# Mutating a minibinder against an Anaerococcus RNA-binding S4 domain-containing protein

Target sequence: MALEYNLDHISDKQKKTNIRKALSILEKAFYKRIETKSFFLDPFEQKTIAEIANKNSIKICFLGGNIDAERKIFVANYFYEPLYEPNYISVMEFESQDISHPDVLGALLSLGIDRNDIGDISILDGKVVFAISLDQADFVEFNLSKIKNERITLIKKEDAKLDLIKPSYELHDGFVSSLRLDNLLGLILSTSRTKAKDIVKARLVKVDYQIIEDPSIQVDENSLISVRRFGRFIFDKIDGLSKKGNYHISYRKVK

Starting 63-residue minibinder: MKLPFLFSFISKEAFERKRKIFPGDIDEMVRSILKEVFGMSEDDILYDEMFDEFFNEILESEE

This is the structural model for those sequences.
């Protein structure tokens, strides 16, 4: 056995399970010396796989229809560059004014499409665009004709290009006595440290796409903090220290 | 009872069975639906948006 890796630092069991499935695909490329492709991975899973591939000198790249896509497949042991994305994923679009992310995801899952076969879903100016595994594309095109009682007409995009909404941000700053998650959440959510601890322990908080149950973890600059019902926040940077040793920090809310 | 989003995905009978298992506990009912019907992990990027859609629909129907 040749791949060297350690997953002990990953506390999120579902992340670990999904990474192990992706590793079997990477191992196949390594042992059989063939090109392989994965299912869609989130950014944490992508980072983990990229680090393992690099340590083991396995050539990979990530495809999601857009460089800024959150969900991407990897392609390992490819021979040609650049990769032609339509050979690996499909991107479909349809017009709608009233269909939301849950409507699209729910409809795809109800057809029996695995979540891992579904990439990003983007809703932009009366148009819905989503990425899907290439091997599911014909099935989805044939069977997905209605969402939320609205008849839809799917158009397969020949370039497999996923149009994404450019994010906007609310910019904020404040002071915290430490970079503990519960302290940052107290500032970010305008709540007591005790309530922030309760929110974390209730599994309502993700840091960099991982559910975190320990309110005492130290949060790094540029971390994404996602809080159920409050939104997504980015801890941008430490701007300085006060004379009492409090951190002046910048953060932003994703709109 | 009108649950247009929820009944797009599960039968009325399946919903009533969940309701009997989790009486008065909308949070656990929605978690059960997302896990058992949709196979969604709580760490999914879209979990919270999906959760809120189901939760709010059920909550509004019980008023």
């Amino acid at each position: 056995m040749a791949l060297e890796y350690n997953l002990d630092h990953i506390s999120d069991k579902q992340k670990k399970t999904n990474i192990r499935k992706a590793l079997s695909i990477l191992e196949k490329a390594f042992y059989k010396r063939i090109e392989t492709k994965s299912f869609f991975l989130d950014p944490f899973e992508q980072k983990t796989i990229a680090e393992i591939a690099n340590k083991n000198s396995i050539k990979i790249c990530f495809l999601g229809g857009n460089i800024d896509a959150e969900r991407k497949i990897f392609v390992a042991n490819y021979f040609y560059e650049p990769l032609y994305e339509p050979n690996y994923i499909s991107v479909m679009e349809f017009e709608s004014q009233d269909i939301s992310h849950p409507d699209v995801l729910g409809a795809l899952l109800s057809l029996g499409i695995d979540r891992n076969d579904i990439g990003d879903i983007s809703i932009l100016d009366g148009k819905v665009v989503f990425a899907i595994s290439l091997d599911q594309a014909d099935f989805v095109e044939f069977n997905l004709s209605k969402i939320k009682n609205e008849r839809i007409t799917l158009i397969k995009k020949e370039d497999a290009k996923l149009d994404l909404i450019k994010p906007s941000y609310e910019l904020h700053d404040g002071f915290v006595s430490s970079l503990r998650l519960d302290n940052l959440l107290g500032l970010i959510l305008s709540t007591s440290r005790t309530k922030a601890k309760d929110i974390v322990k209730a599994r309502l908080v993700k840091v960099d796409y991982q559910i975190i149950e320990d309110p005492s973890i130290q949060v790094d600059e540029n971390s994404l903090i996602s809080v159920r019902r409050f939104g997504r926040f980015i801890f941008d940077k430490i701007d300085g220290l006060s004379k009492k040793g409090n951190y002046h920090i910048s953060y932003r809310k994703v709109k | 009872m009108k649950l247009p989003f929820l009944f797009s995905f599960i039968s009325k009978e399946a919903f009533e069975r969940k309701r009997k298992i989790f009486p008065g506990d909308i949070d656990e009912m929605v978690r059960s639906i997302l896990k058992e019907v949709f196979g969604m992990s709580e760490d999914d990027i879209l979990y919270d948006e999906m959760f809120d859609e189901f939760f709010n629909e059920i909550l509004e129907s019980e008023e």

Every structure here, and every gain or loss in binding, is a computational estimate rather than a measurement.

## The binder's central loop and the surrounding helices

The first mutant, D43F/Y47W/M50L, was predicted to engage the target far less strongly than the starting design. Originally, D43 in the binder's loop formed a salt bridge with target K15, while on helix 4, Y47 lay against target R228 and M50 against P102 and L105. The mutant could not be placed reliably. Losing the charge pair and adding bulky rings may both have hurt, but the mutations could not be judged separately.

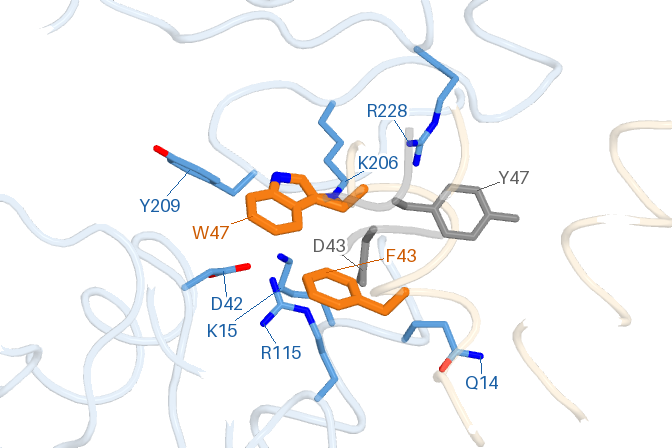
D43F and Y47W near target K15, Y209 and R228, with old side chains in gray, new ones in orange and target residues in blue. In every panel, a dashed line is a polar contact in that particular model; the text counts only contacts that most of the models share.

The predicted affinity of F38L/D48G/D52N also came out far behind the start, with no dependable binding mode. Binder F38 had rested on target L109, D48 had paired with R228, and D52 had only grazed R229. Removing acids beside these arginines was plausibly costly, and flexible glycine may have loosened helix 4.

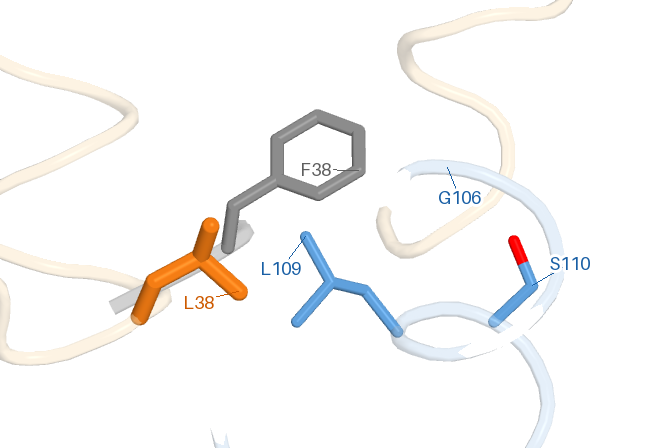
F38L beside target G106, L109 and S110.

D43S/E49I was a probable impairment of binding. Serine gave up the salt bridge to target K15, but made a backbone hydrogen bond with that residue and hydrogen-bonded to target D12, where the aspartate had faced a like charge. Binder I49 kept touching target P102 but lost H101. Those changes, even with a new contact between binder F55 and target R229, apparently added up to a poor trade.

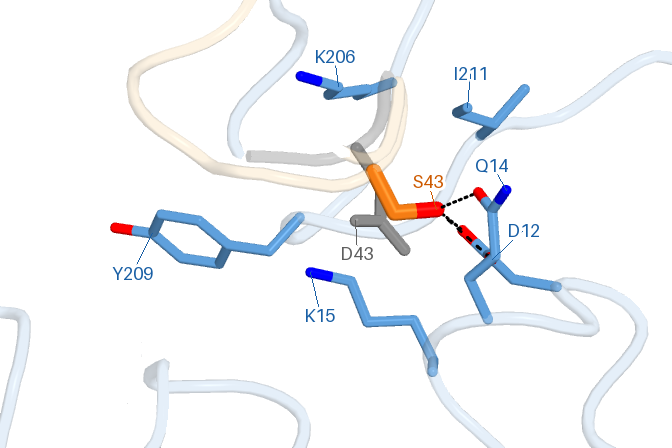
D43S among target D12, Q14, K15 and I211.

D43S/E49P was computed to reduce affinity sharply relative to the start, and it gave no trustworthy pose. It differed from the previous mutant only at position 49, which points to proline for the larger drop. Proline lacks the backbone NH that a helix uses for hydrogen bonding, so it may have distorted the stretch facing target H101 and P102.

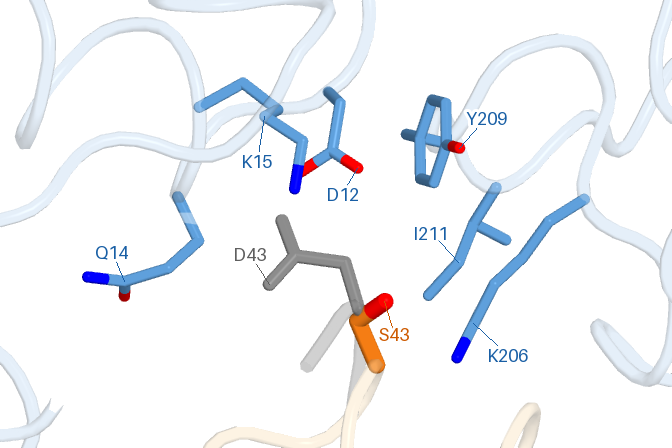
D43S near target D12, Q14 and K15, with the mutant laid onto the earlier design's pose.

F5K/S41T underperformed the start by a wide predicted margin. On binder helix 1, F5 had covered target P102 and D103, while loop residue S41 touched target Q14. Aromatic rings sit well against proline, and lysine would probably replace that surface poorly despite the nearby acid. With no reliable complex to inspect, this remained an inference.

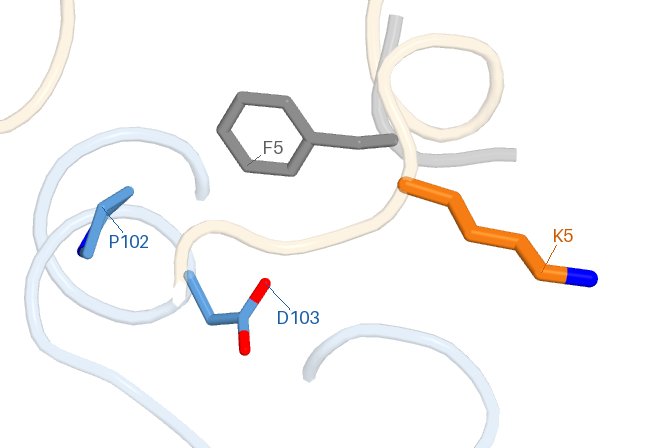
F5K next to target P102 and D103.

For M40F/S41T/Y47T, predicted affinity went steeply down, again without a convincing placement. Binder M40 had fitted against target L105 and L109, where a rigid ring may be harder to accommodate than a flexible chain. Threonine at 47 would also offer target R228 much less surface than tyrosine had.

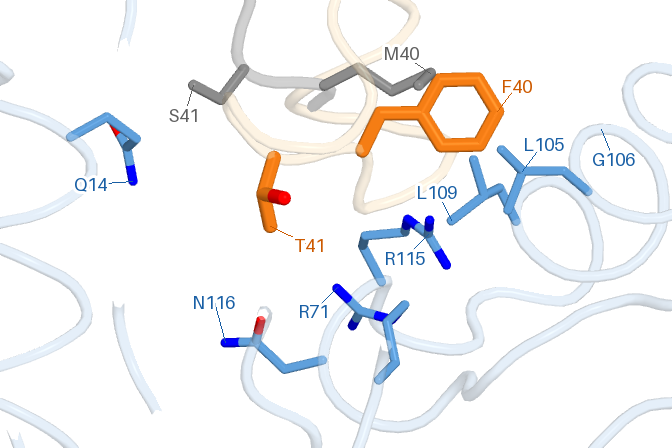
M40F and S41T near target Q14, L105 and L109, with the mutant laid onto the earlier design's pose.

R31S/M40L was predicted to engage the target more strongly than the start, and became the working design. R31 on binder helix 3 had held its positive charge close to target R228. Serine made no lasting contact here, but presumably relieved that repulsion. L40 stayed hydrophobic, keeping target L105 and exchanging L109 for R115, and binder D43 gained a backbone hydrogen bond to target K15. Either mutation, or both, could have supplied the benefit.

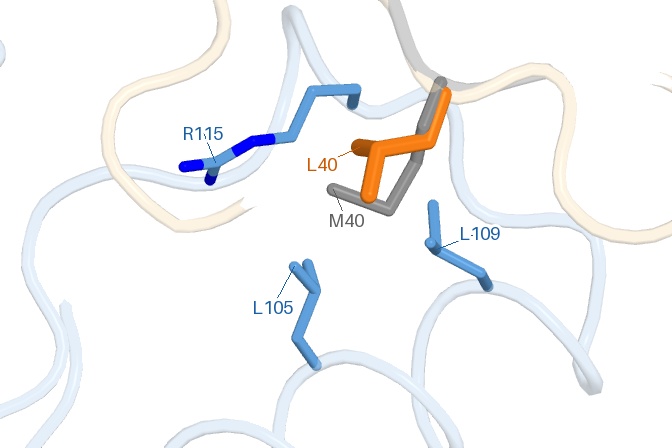
M40L with target L105, L109 and R115.

## Helix 4 and the target surfaces around P102 and R229

Set against this working design, the computed affinity of D43S/Y47F/E53M came out behind. S43 again hydrogen-bonded to target D12, F47 stayed on R228, and M53 kept P102 while removing an acid close to target D103. Locally this looked reasonable, but elsewhere binder L40 moved from target L105 to L109, D44 lost its backbone hydrogen bond to K206, and I45 left E70. These losses may have outweighed new contacts with target R229.

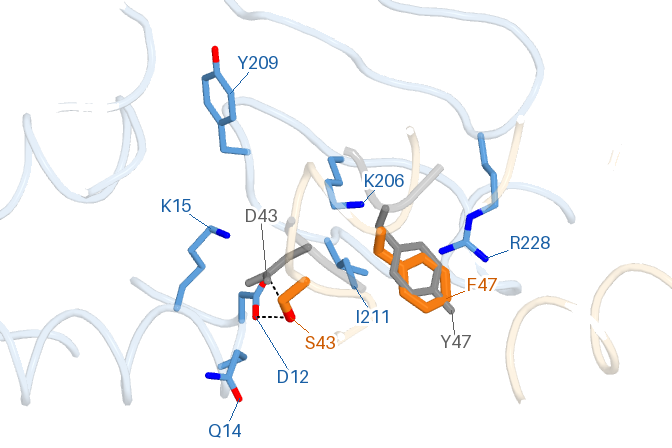
D43S and Y47F with target D12, K15, K206 and R228.

E49R/F51L/E53D was a probable impairment, and a large one. In the working design, binder E49 hydrogen-bonded to target H101, F51 leaned on R228, and E53 touched P102. The mutant reversed the first side chain's charge and shrank the other two, possibly weakening helix 4's hold on both patches. No well-defined pose emerged to confirm that.

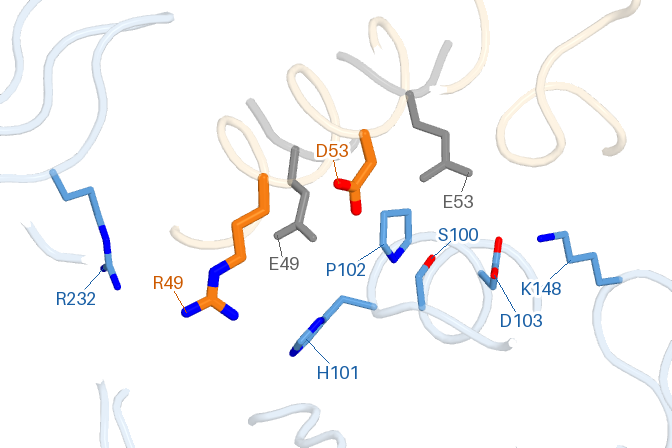
E49R and E53D near target H101, P102 and D103.

In the modelled complex, F5K/S41T/D52N was a strongly affinity-reducing change. K5 abandoned the phenylalanine's place on target P102 and D103 and merely brushed K148, while binder F9 lost target G106. T41 still touched target Q14, and N52 exchanged a salt bridge with R229 for a hydrogen bond to its backbone. F5K/S41T had now fared badly in two backgrounds, and the contacts made the missing ring the likelier cause.

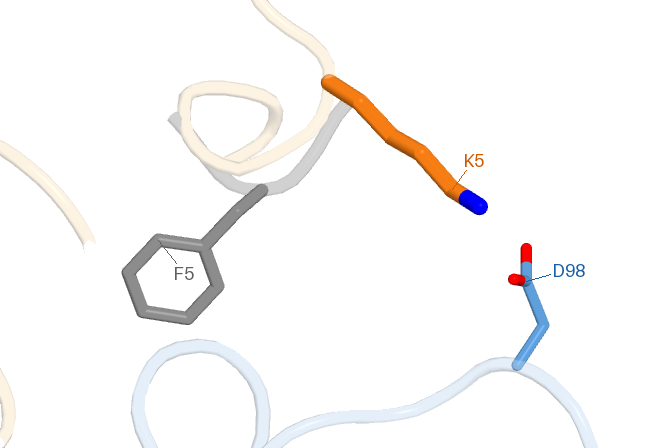
F5K and target D98, with the old binder laid onto the new pose.

M50I/F55Y/L59E outperformed the working design in predicted binding, and all three mutations were carried forward. L59 had made no consistent contact, whereas E59 formed a salt bridge with target R229. Y55 settled against the same arginine, which F55 had only skimmed. I50 kept target P102 but lost L105. An acid and an aromatic ring suit arginine's charged, flat end group, so the R229 contacts offer a sensible explanation, although no mutation was tested alone.

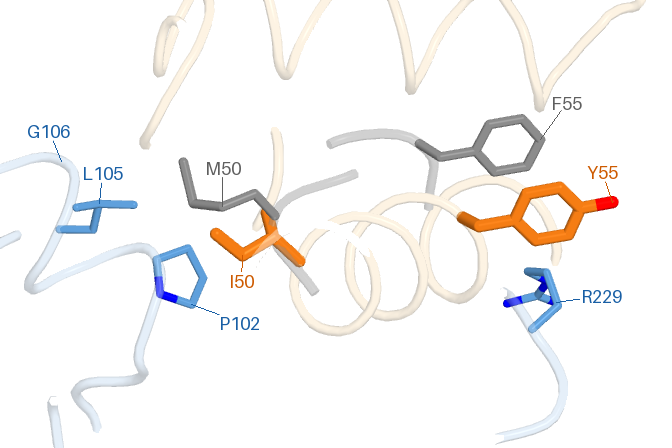
M50I and F55Y with target P102, L105 and R229.

## The target's K206 region and its neighbors

With I45Y/Y47E/E53A, computed affinity fell far below that of the new working design. Binder I45 had nestled against target D42, E70 and Y209, but tyrosine left that site and scarcely reached R228. E47 moved from target R228 to K206, Y209 and S226 and paired with R232, while A53 stayed on P102. The binder shifted, pulling its F9 and F38 off target P102. The new salt bridge seemingly could not repay the disrupted packing.

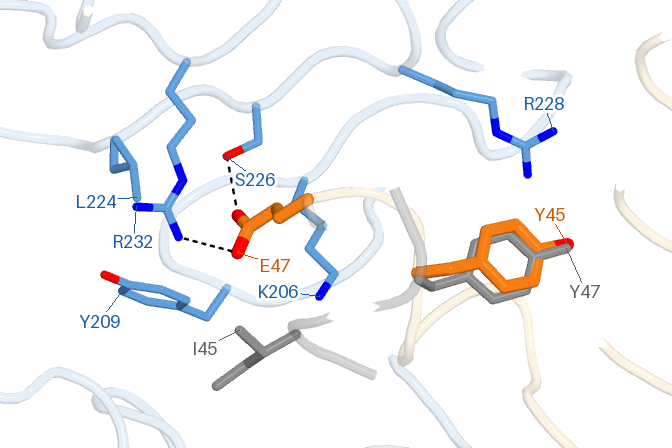
Y47E and I45Y near target K206, Y209, R228 and R232, with the old binder laid onto the new pose.

S8R/D43S/Y47F was expected to engage the target more strongly than the working design, and replaced it. S8 had hardly reached target D103 and K148, but the longer arginine formed a salt bridge with the first and lay against the second. S43 hydrogen-bonded to target D12, F47 retained R228, and binder D27 gained a salt bridge to R228. D43S/Y47F had earlier lost ground alongside E53M, which makes R8 an attractive explanation. The background had changed too, however, so the comparison did not isolate it.

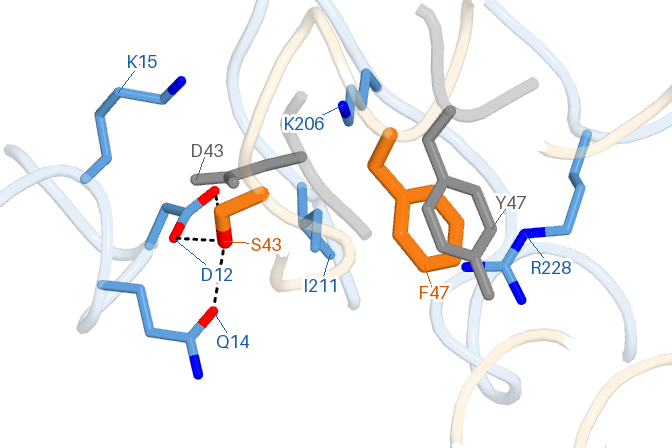
D43S and Y47F beside target D12, Q14, K15 and R228.

The modelled affinity of E42N/D44Y/D52Q came out far behind this updated design. Binder E42 and D44 had formed salt bridges with target R203 and R115, respectively, and both had made backbone hydrogen bonds to K206. In a shifted pose, their neutral replacements instead bonded to the target backbone at R115 and N116. Q52 gained contact with target R229, but the binder's D27 and S43 lost their bonds to R228 and D12. The loop acids probably help hold the whole binder in register.

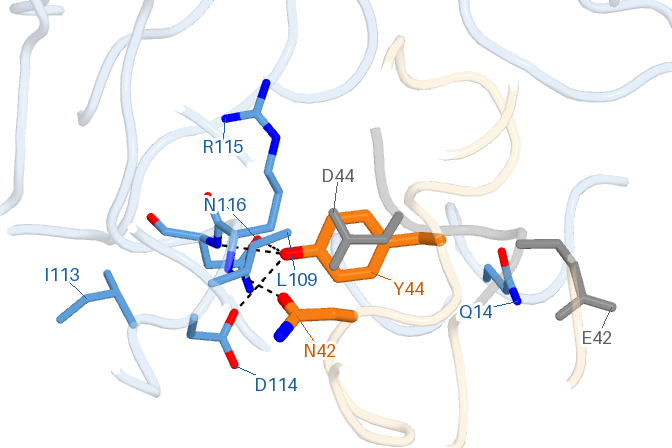
E42N and D44Y near target L109, R115 and N116, with the old binder laid onto the new pose.

D27N/E49I/N56D amounted to a probable severe impairment. N27 lost the aspartate's packing and salt bridge with target R228, and I49 made only glancing contact with H101, to which glutamate had hydrogen-bonded. D56 turned a hydrogen bond with target R229 into a salt bridge, apparently too little to compensate. As with the earlier E49I mutant, a poorer result accompanied a weaker hold on H101.

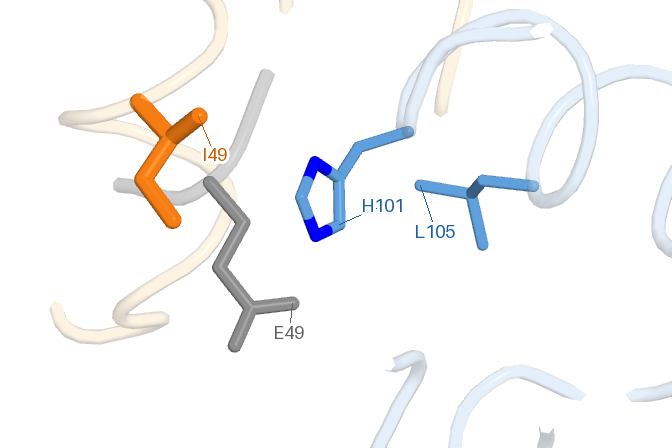
E49I beside target H101 and L105.

F5I/I45E/N56I was predicted to be a heavily affinity-reducing change against the working design. Neither new isoleucine kept a stable contact, so the binder lost F5's packing on target P102 and N56's hydrogen bond to R229. E45 stayed against target Y209 and paired with K206 and R232, but binder D27 lost its salt bridge to R228. Once more, added charge pairs did not appear to offset the contacts surrendered.

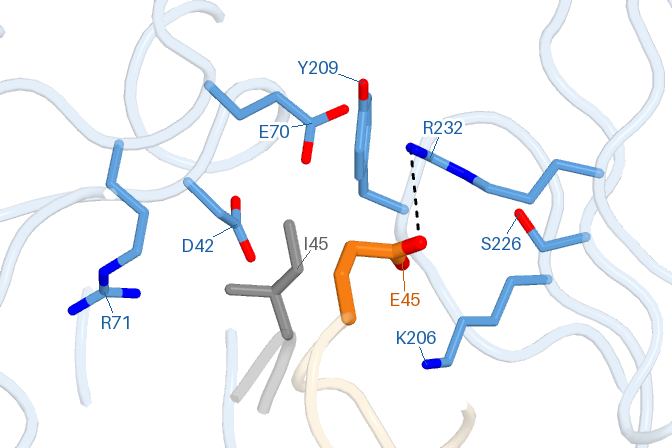
I45E among target R71, K206, Y209 and R232.

## What this target wants from a binder

The best design overall carried S8R/R31S/M40L/D43S/Y47F/M50I/F55Y/L59E. It was predicted to bind far better than the start, and its interface was modelled with confidence.

Final sequence: MKLPFLFRFISKEAFERKRKIFPGDIDEMVSSILKEVFGLSESDILFDEIFDEFYNEIEESEE

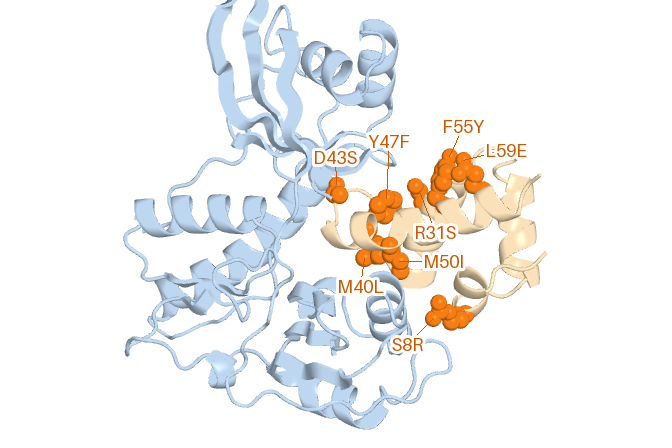
The whole final complex, with the target in pale blue, the binder in pale orange and side chains that differ from the start as orange spheres.

The predictions favor acids facing the target's basic residues: binder D27 at R228, E42 at R203, D44 at R115, D48 at K206 and E59 at R229. They also favor aromatic rings at binder positions 47, 51 and 55 against target R228 and R229, with small polar S31 and N56 supplying hydrogen bonds. Where the target is acidic the preference changes, with binder R8 pairing with D103 and neutral S43 accommodated beside D12.

Around target P102, L105, G106 and L109, the favored surface is hydrophobic, made of binder F5, F9 and F38 and the aliphatic L40, L46 and I50. Binder I45 against target Y209 and E49 at H101 also look worth keeping, since every mutant that replaced either fared worse.

The predictions argue against a positive charge near target R228, neutralizing binder positions 42 and 44, removing the rings at 5 or 47, and putting proline or glycine into helix 4. Because the mutations came in groups, these preferences are better supported as combinations than as rules for single residues.